The target is the ribonuclease P protein component from a Poribacteria bacterium.

Target sequence: MQFQTLRRRWQFERVYKEGKKFWNEVFVIYVLPNGLNENRLGIAVTKKLGKAVKRNRVKRLIRESFRLLKDKLEEGYDIVVVGRAPAITMKCQQTQAAMLDLFKRARLLKEEPDDG

Starting nanobody, numbered sequentially rather than by an antibody scheme: EVQLVESGGGVVQPGRSLRLSCAASGFTFSDYDMHWVRQAPGKGLEWIGNIDEGGDTAYNPSLKSLVTISRDDSTNTLYLQMNSLRAEDTAIYYCARGLGFFFDDDNIIYFLDSWGKGTLVTVSS

This is the structural model for those sequences.
């Protein structure tokens, strides 16, 4: 299953204004219920992270980390992920762990079924 | 209620330095990006720079060599240090709370949801 993306300015603004914020040294996330049967991912990476190559690497790490975790998530949320500077030098395993930490704190993970 | 109060403005001679302060209340200061923005007489708003939750800064490239932004989360205070002031730096200086940003390939847009009333800096002989 693929995931949908947030691409419009107003979508980001709404999530920032109405969503709940969680952060660690690697990422900031904003989470807002969207009333749909799907999750949508928005990615924000600033120029202070460096040149386009570095910014694109962080975007790719965010997409890959999210893709690997998406089936563990409750549905129905708009999620904006902001990349922070430490992500530039990380591998996907590290960024996945950092993202999972925030999803746990935001209570976005599905309950594990017993003997599923 | 979110409140942001700037101070430290006034009349200053060209070439001098000035530090502005912004006292924040009504929110968890350490959780938010904070911004400085200025408006010269008869001009539009000019973004100066910001400082994020972790203390990392970004600046308007045209001002980068002249300004330094810092924060003290223990006193809920944002600072703007300005050096080598010129007549063109005359402006009202605003402190603003950052909500988030949107970045397309060309430009960054910051969403600033709360603003102070500003403090006037006049650079004059």
């Amino acid at each position: 299953m693929q995931f949908q993306t947030l691409r419009r300015r107003w979508q980001f603004e709404r999530v920032y204004k109405e969503g709940k914020k969680f952060w660690n040294e690697v990422f900031v996330i904003y989470v807002l219920p969207n009333g749909l049967n799907e999750n949508r991912l928005g990615i924000a990476v600033t120029k202070k992270l460096g040149k386009a190559v570095k910014r694109n690497r962080v975007k790719r790490l965010i997409r890959e980390s999210f893709r690997l975790l998406k089936d563990k998530l409750e549905e129905g949320y708009d999620i904006v992920v902001v990349g922070r500077a430490p992500a530039i030098t990380m591998k996907c395993q590290q960024t996945q762990a950092a993202m999972l930490d925030l999803f746990k704190r935001a209570r976005l993970l599905k309950e594990e079924p017993d003997d599923g | 209620e979110v409140q942001l109060v700037e101070s430290g403005g006034g009349v200053v001679q060209p070439g001098r330095s000035l530090r502005l302060s912004c006292a924040a209340s009504g929110f968890t200061f350490s959780d938010y990006d904070m911004h400085w923005v200025r408006q010269a007489p008869g001009k539009g708003l000019e973004w100066i720079g910001n400082i994020d939750e972790g203390g990392d800064t970004a600046y308007n490239p045209s001002l980068k060599s002249l300004v330094t932004i810092s924060r003290d989360d223990s006193t809920n205070t944002l600072y703007l240090q300005m050096n080598s002031l010129r007549a063109e730096d005359t402006a009202i200086y605003y402190c603003a709370r950052g909500l988030g940003f949107f970045f397309d390939d060309d430009n960054i847009i910051y969403f600033l949801d709360s603003w102070g009333k500003g403090t006037l800096v006049t650079v004059s002989s």

Every structure and outcome here comes from a computer prediction, not from a measurement at the bench.

We begin with a double swap in the binder's CDR3 loop, I109E with F111V. Ile109 rests against the target's Arg9, and Phe111 lies across Arg9, Glu13 and Tyr16 on a target helix. Put simply, the pair is predicted to make this binder stick far less tightly. The mutant cannot be placed reliably, so we have no new contacts to inspect. Lost hydrophobic cover over the helix is a plausible cause, though this mutant alone cannot apportion the blame. The starting design remains the current lead.

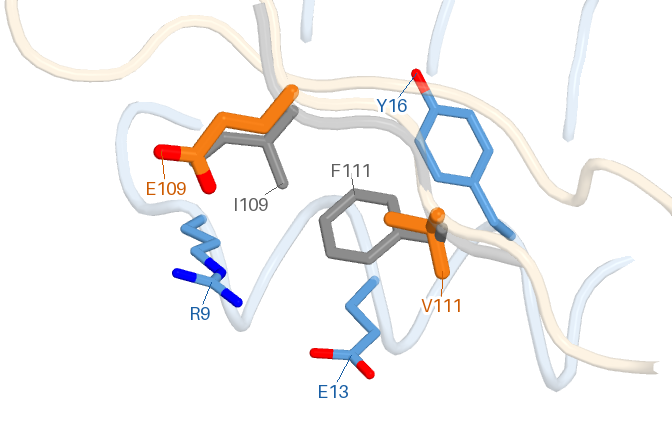
I109E and F111V laid onto the earlier pose, with old side chains gray, new ones orange, and the target's Arg9, Glu13 and Tyr16 blue. Each close-up shows one of several predicted models, with close polar atoms joined by dashes; some don't hold up in repeat predictions, and the text doesn't count them.

Now to CDR2 and E53F. The binder's Glu53 forms a salt bridge with the target's Lys21 and leans on its Trp23. The computed binding call is essentially no change, and we leave the swap aside. Phe53 settles against the target's Val28 and Arg84 instead, while the binder's Asp31 loses its hydrogen bond to Trp23. It looks like an even trade of polar bonds for nonpolar contact.

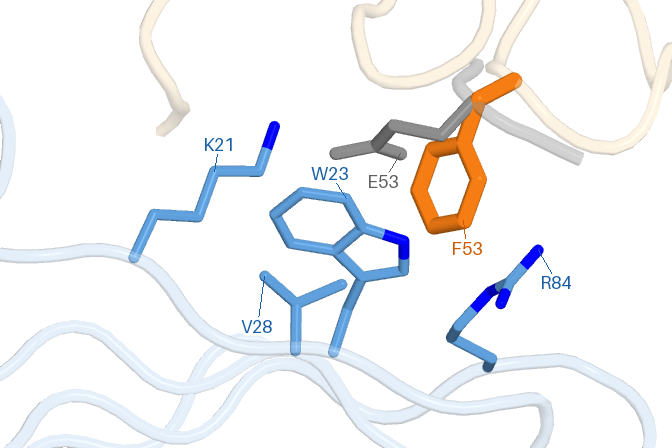
E53F with the target's Lys21, Trp23, Val28 and Arg84.

In CDR1, D31E lengthens an acidic side chain by one carbon. Asp31 has a backbone hydrogen bond to the target's Lys21, plus that bond to Trp23. The D31E mutant is expected to bind less avidly than the current lead, so it is dropped. Glu31 keeps the backbone bond but merely rests against Trp23, and the binder's Glu53 comes away from that ring. The longer acid may sit awkwardly here, though the contacts alone do not settle why.

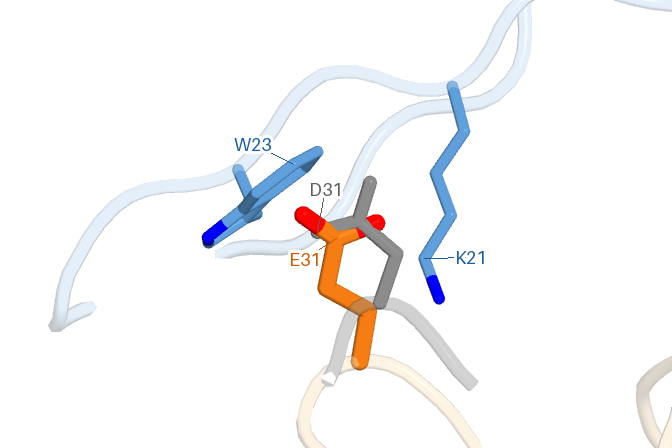
D31E beside the target's Lys21 and Trp23.

Next we take F111V by itself, replacing the ring that spans the target's Arg9, Glu13 and Tyr16. Due to this swap, the modelled interaction is severely undermined, and the current lead stands. Again no trustworthy pose emerges, so this swap is enough to do the damage without I109E. Valine is hydrophobic too, but probably too short to reach across two turns of helix.

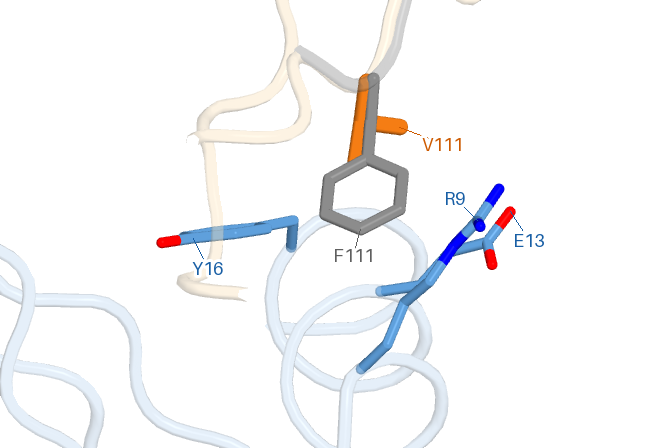
F111V laid onto the earlier pose, by the target's Arg9, Glu13 and Tyr16.

Staying in CDR3, consider G100I. Gly100 only grazes the target's Tyr16 and Tyr30. Against the target, this mutant shows a large loss in predicted affinity, and it goes no further. The prediction finds no convincing way to seat the binder. Glycine may be needed because there is no room for a side chain, or because the loop takes a shape that other residues resist. Sparse contact does not mean a position is free to change.

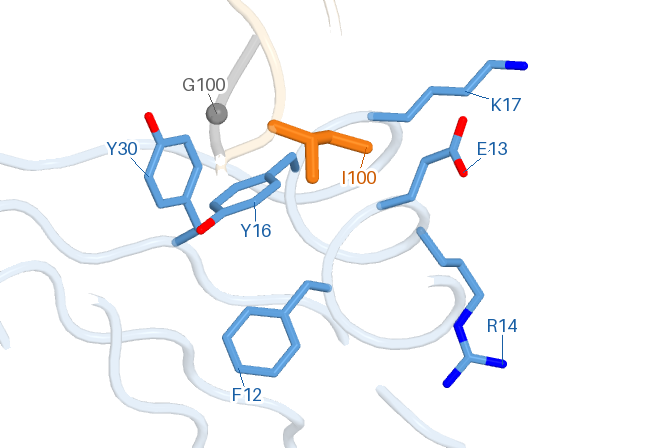
G100I laid onto the earlier pose, among target residues including Glu13, Tyr16, Lys17 and Tyr30.

Three residues along, F103E puts an acid in place of a ring that lies against the target's Lys47. As a variant of the current lead, F103E is predicted to be a stronger binder, and it becomes the new lead. Glu103 makes only glancing contact with the target's Val45, Lys47 and Lys59, so packing hardly explains the gain. More likely, a negative charge suits this lysine-rich patch better than an aromatic ring does.

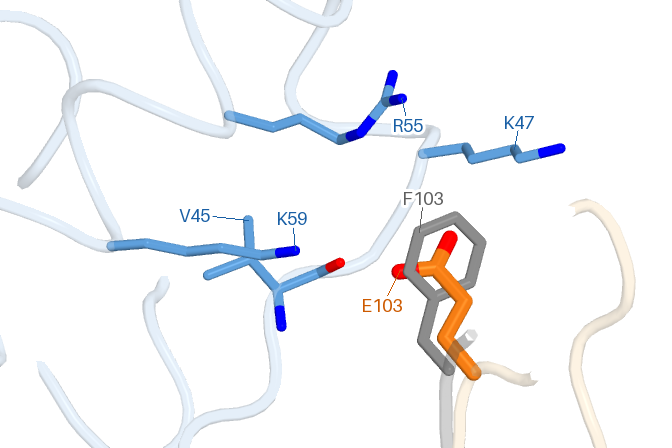
F103E with the target's Val45, Lys47, Arg55 and Lys59.

With Glu103 in place, we come to D106N. The binder's Asp106 holds the target's Lys47 through both a backbone hydrogen bond and a salt bridge. In plain terms, the modelled binder sticks about as well as before, and we keep the aspartate. Asn106 gives up the salt bridge but preserves the backbone bond. That suggests this charge pair adds little, as is common when water competes for both partners.

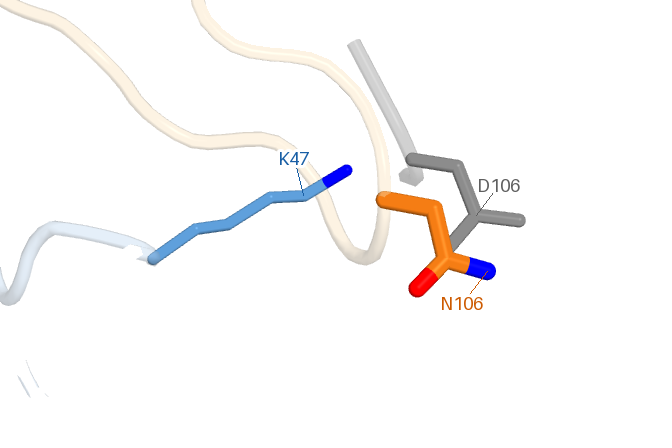
D106N next to the target's Lys47.

Back in CDR2, D52F and G54L come together. Asp52 pairs with the charge of the target's Lys48, while Gly54 just brushes its Arg84. The predicted binding call for the pair is a loss, so neither is kept. Phe52 scarcely reaches the target's Thr46, and Leu54 lies against Arg84. The binder's Glu53 gains a salt bridge to Arg84 and leaves the target's Trp23. Losing the Lys48 bridge may outweigh the new contacts, but we cannot separate the two swaps.

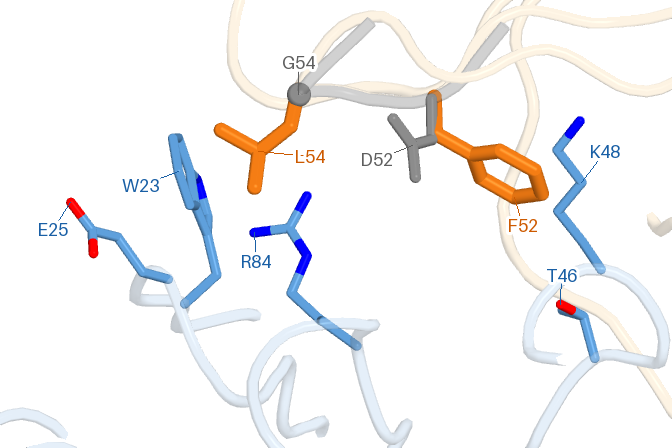
D52F and G54L among target residues including Trp23, Thr46, Lys48 and Arg84.

Another pair, G100W with F101V, changes neighbors in CDR3. Gly100 sits near the target's Tyr16, while Phe101 hydrogen-bonds to that tyrosine through its backbone and fits against the target's Ala44, Val45, Thr46 and Val82. This mutant is expected to bind far less avidly than the current lead, and is discarded. Its placement is too uncertain to read contacts from. Tryptophan may crowd the helix, and valine may leave the ring's space underfilled; either could be responsible.

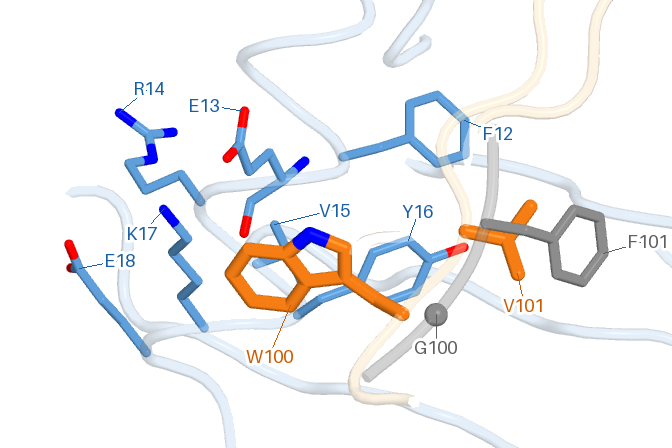
G100W and F101V laid onto the earlier pose, by target residues including Phe12, Glu13, Tyr16 and Lys17.

We return to CDR1 for D31Q, replacing the aspartate that hydrogen-bonds to the target's Lys21 and Trp23. With this swap, the computed interaction is essentially undisturbed, so Asp31 stays. Gln31 keeps the backbone bond to Lys21 and rests on Trp23. Elsewhere in the binder, Glu53 loses touch with that ring, and Asn50 gains a hydrogen bond to the target's Lys48. Glutamate makes the same local contacts yet fares worse, so neutrality or the extra bond may help, although the two mutants come from different leads.

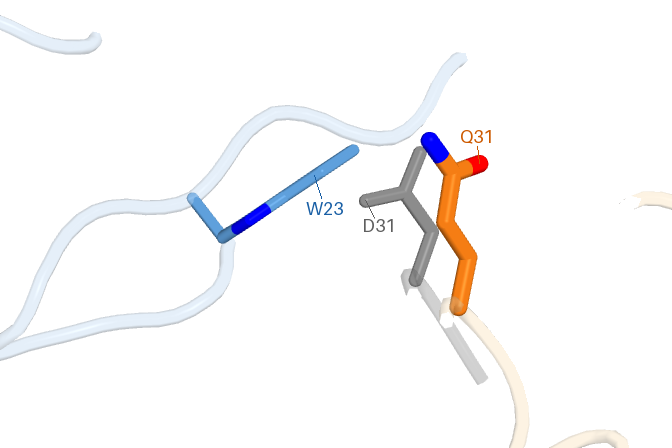
D31Q beside the target's Trp23.

Now G54F, at the CDR2 glycine that hardly meets the target's Arg84. Against the target, this mutant shows a gain in predicted affinity, and Phe54 joins Glu103 in the current lead. The ring nestles against the target's Trp23, Val28 and Arg84, and the bond from the binder's Asn50 to the target's Lys48 appears again. There are costs in the binder: Asp31 loses its bond to Trp23, Glu53 its packing there, and Leu99 its backbone bond to the target's Tyr30. Covering this largely nonpolar patch seems to more than repay them.

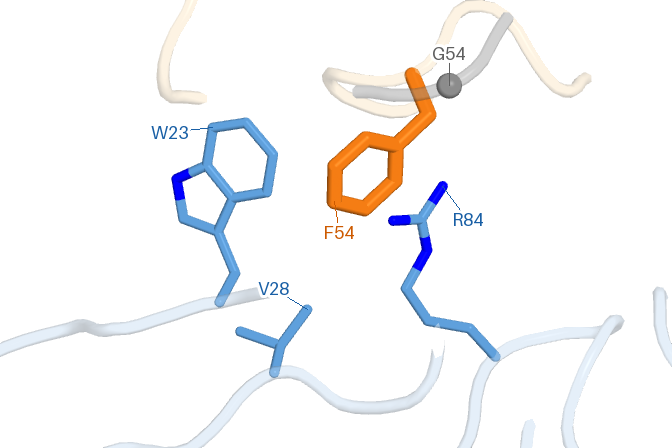
G54F with the target's Trp23, Val28 and Arg84.

E53F now returns, alongside I108E in CDR3. Glu53 still bridges to the target's Lys21, and Ile108 leans on its Lys47. As a variant of the current lead, this mutant is modelled as a stronger binder, and both swaps carry forward. Phe53 covers the target's Lys21, Trp23 and Val28. Glu108 lies against its Thr46 and Lys47, hydrogen-bonding to the threonine and the lysine's backbone, while the binder's Leu99 slips off the target's Tyr16. Since E53F alone made little difference earlier, it is tempting to credit the acid, but Phe53 now has a new neighbor and different contacts, so either swap may contribute.

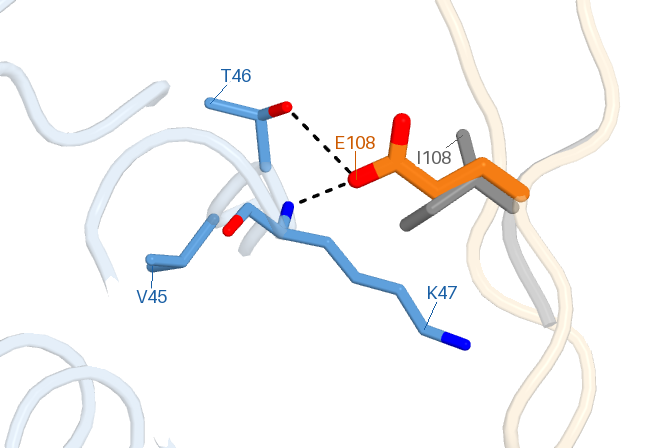
I108E with the target's Val45, Thr46 and Lys47.

Next, F54E puts an acid where the binder's ring meets the target's Trp23, Val28 and Arg84. Simply put, the swap is predicted to make the binder stick far less tightly, and Phe54 stays. Glu54 forms a salt bridge with Arg84, but the packing is gone, and the binder's Asp52 and Asp56 both lose their bonds to the target's Lys48. Even on this basic target, a charge pair apparently cannot replace nonpolar cover here.

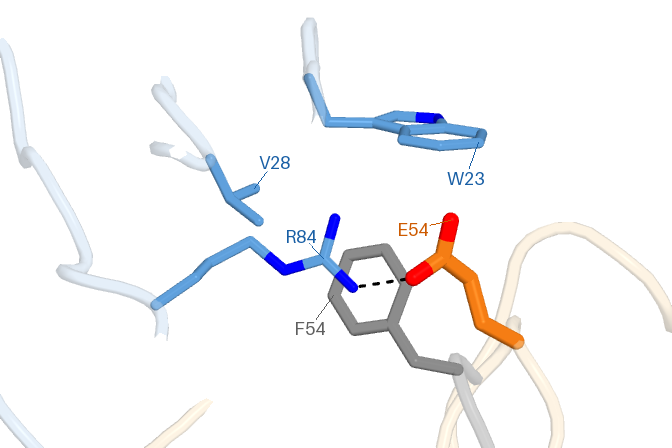
F54E by the target's Trp23, Val28 and Arg84.

Further along CDR2, T57Y enlarges a residue that only skims the target's Lys48. The computed binding call is no real change, so we keep the threonine. Tyr57 makes the same faint contact, suggesting that the added bulk lies mostly outside the interface.

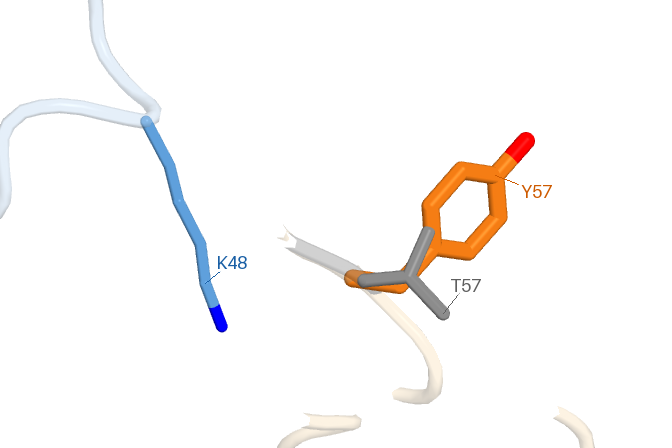
T57Y near the target's Lys48.

F54Y adds a hydroxyl to the ring lying on the target's Trp23, Val28 and Arg84. This mutant is expected to bind less avidly than the current lead, and is set aside. Tyr54 keeps Trp23 and Arg84 but loses Val28. Perhaps the polar tip draws the ring away from that nonpolar side chain.

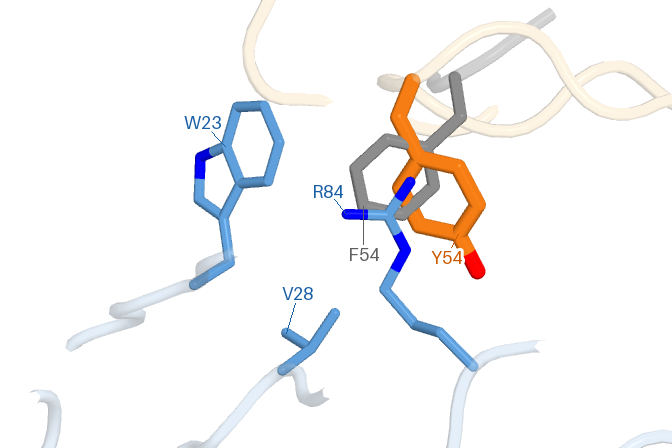
F54Y with the target's Trp23, Val28 and Arg84.

The best design overall carries E53F, G54F, F103E and I108E, and is predicted to bind far better than the start, with a confidently modelled interface.

Final sequence: EVQLVESGGGVVQPGRSLRLSCAASGFTFSDYDMHWVRQAPGKGLEWIGNIDFFGDTAYNPSLKSLVTISRDDSTNTLYLQMNSLRAEDTAIYYCARGLGFFEDDDNEIYFLDSWGKGTLVTVSS

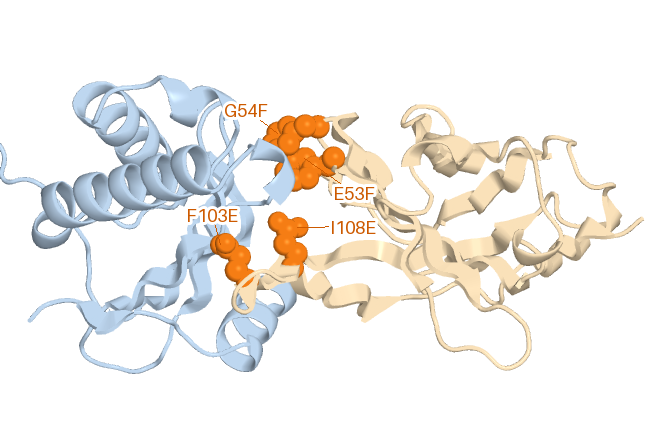
The whole final complex, with the target pale blue, the binder pale orange, and side chains that differ from the start as orange spheres.

So what does this target want? The predictions favor aromatic side chains in CDR3: Phe111 across the target's helix at Arg9, Glu13 and Tyr16, and Phe101 against its Ala44 to Thr46 and Val82, with glycine at binder position 100. Phe102 also covers the target's Arg7 to Arg9 and Phe12, though no mutant tests it. In CDR2, they favor phenylalanine at 54, perhaps helped by another at 53, over the target's Trp23 and Val28.

Around the target's lysine-rich patch, the predictions favor acids. In the final model, the binder's Glu103 pairs with Lys59 and bonds to the backbone of Val45, its Glu108 bonds to Thr46 and Lys47, and its Asp52 pairs with Lys48. The binder tolerates glutamine at 31, tyrosine at 57 and asparagine at 106, without benefit. The predictions argue against shrinking Phe111, adding bulk at 100, lengthening the acid at 31, or putting an acid or a hydroxyl at 54.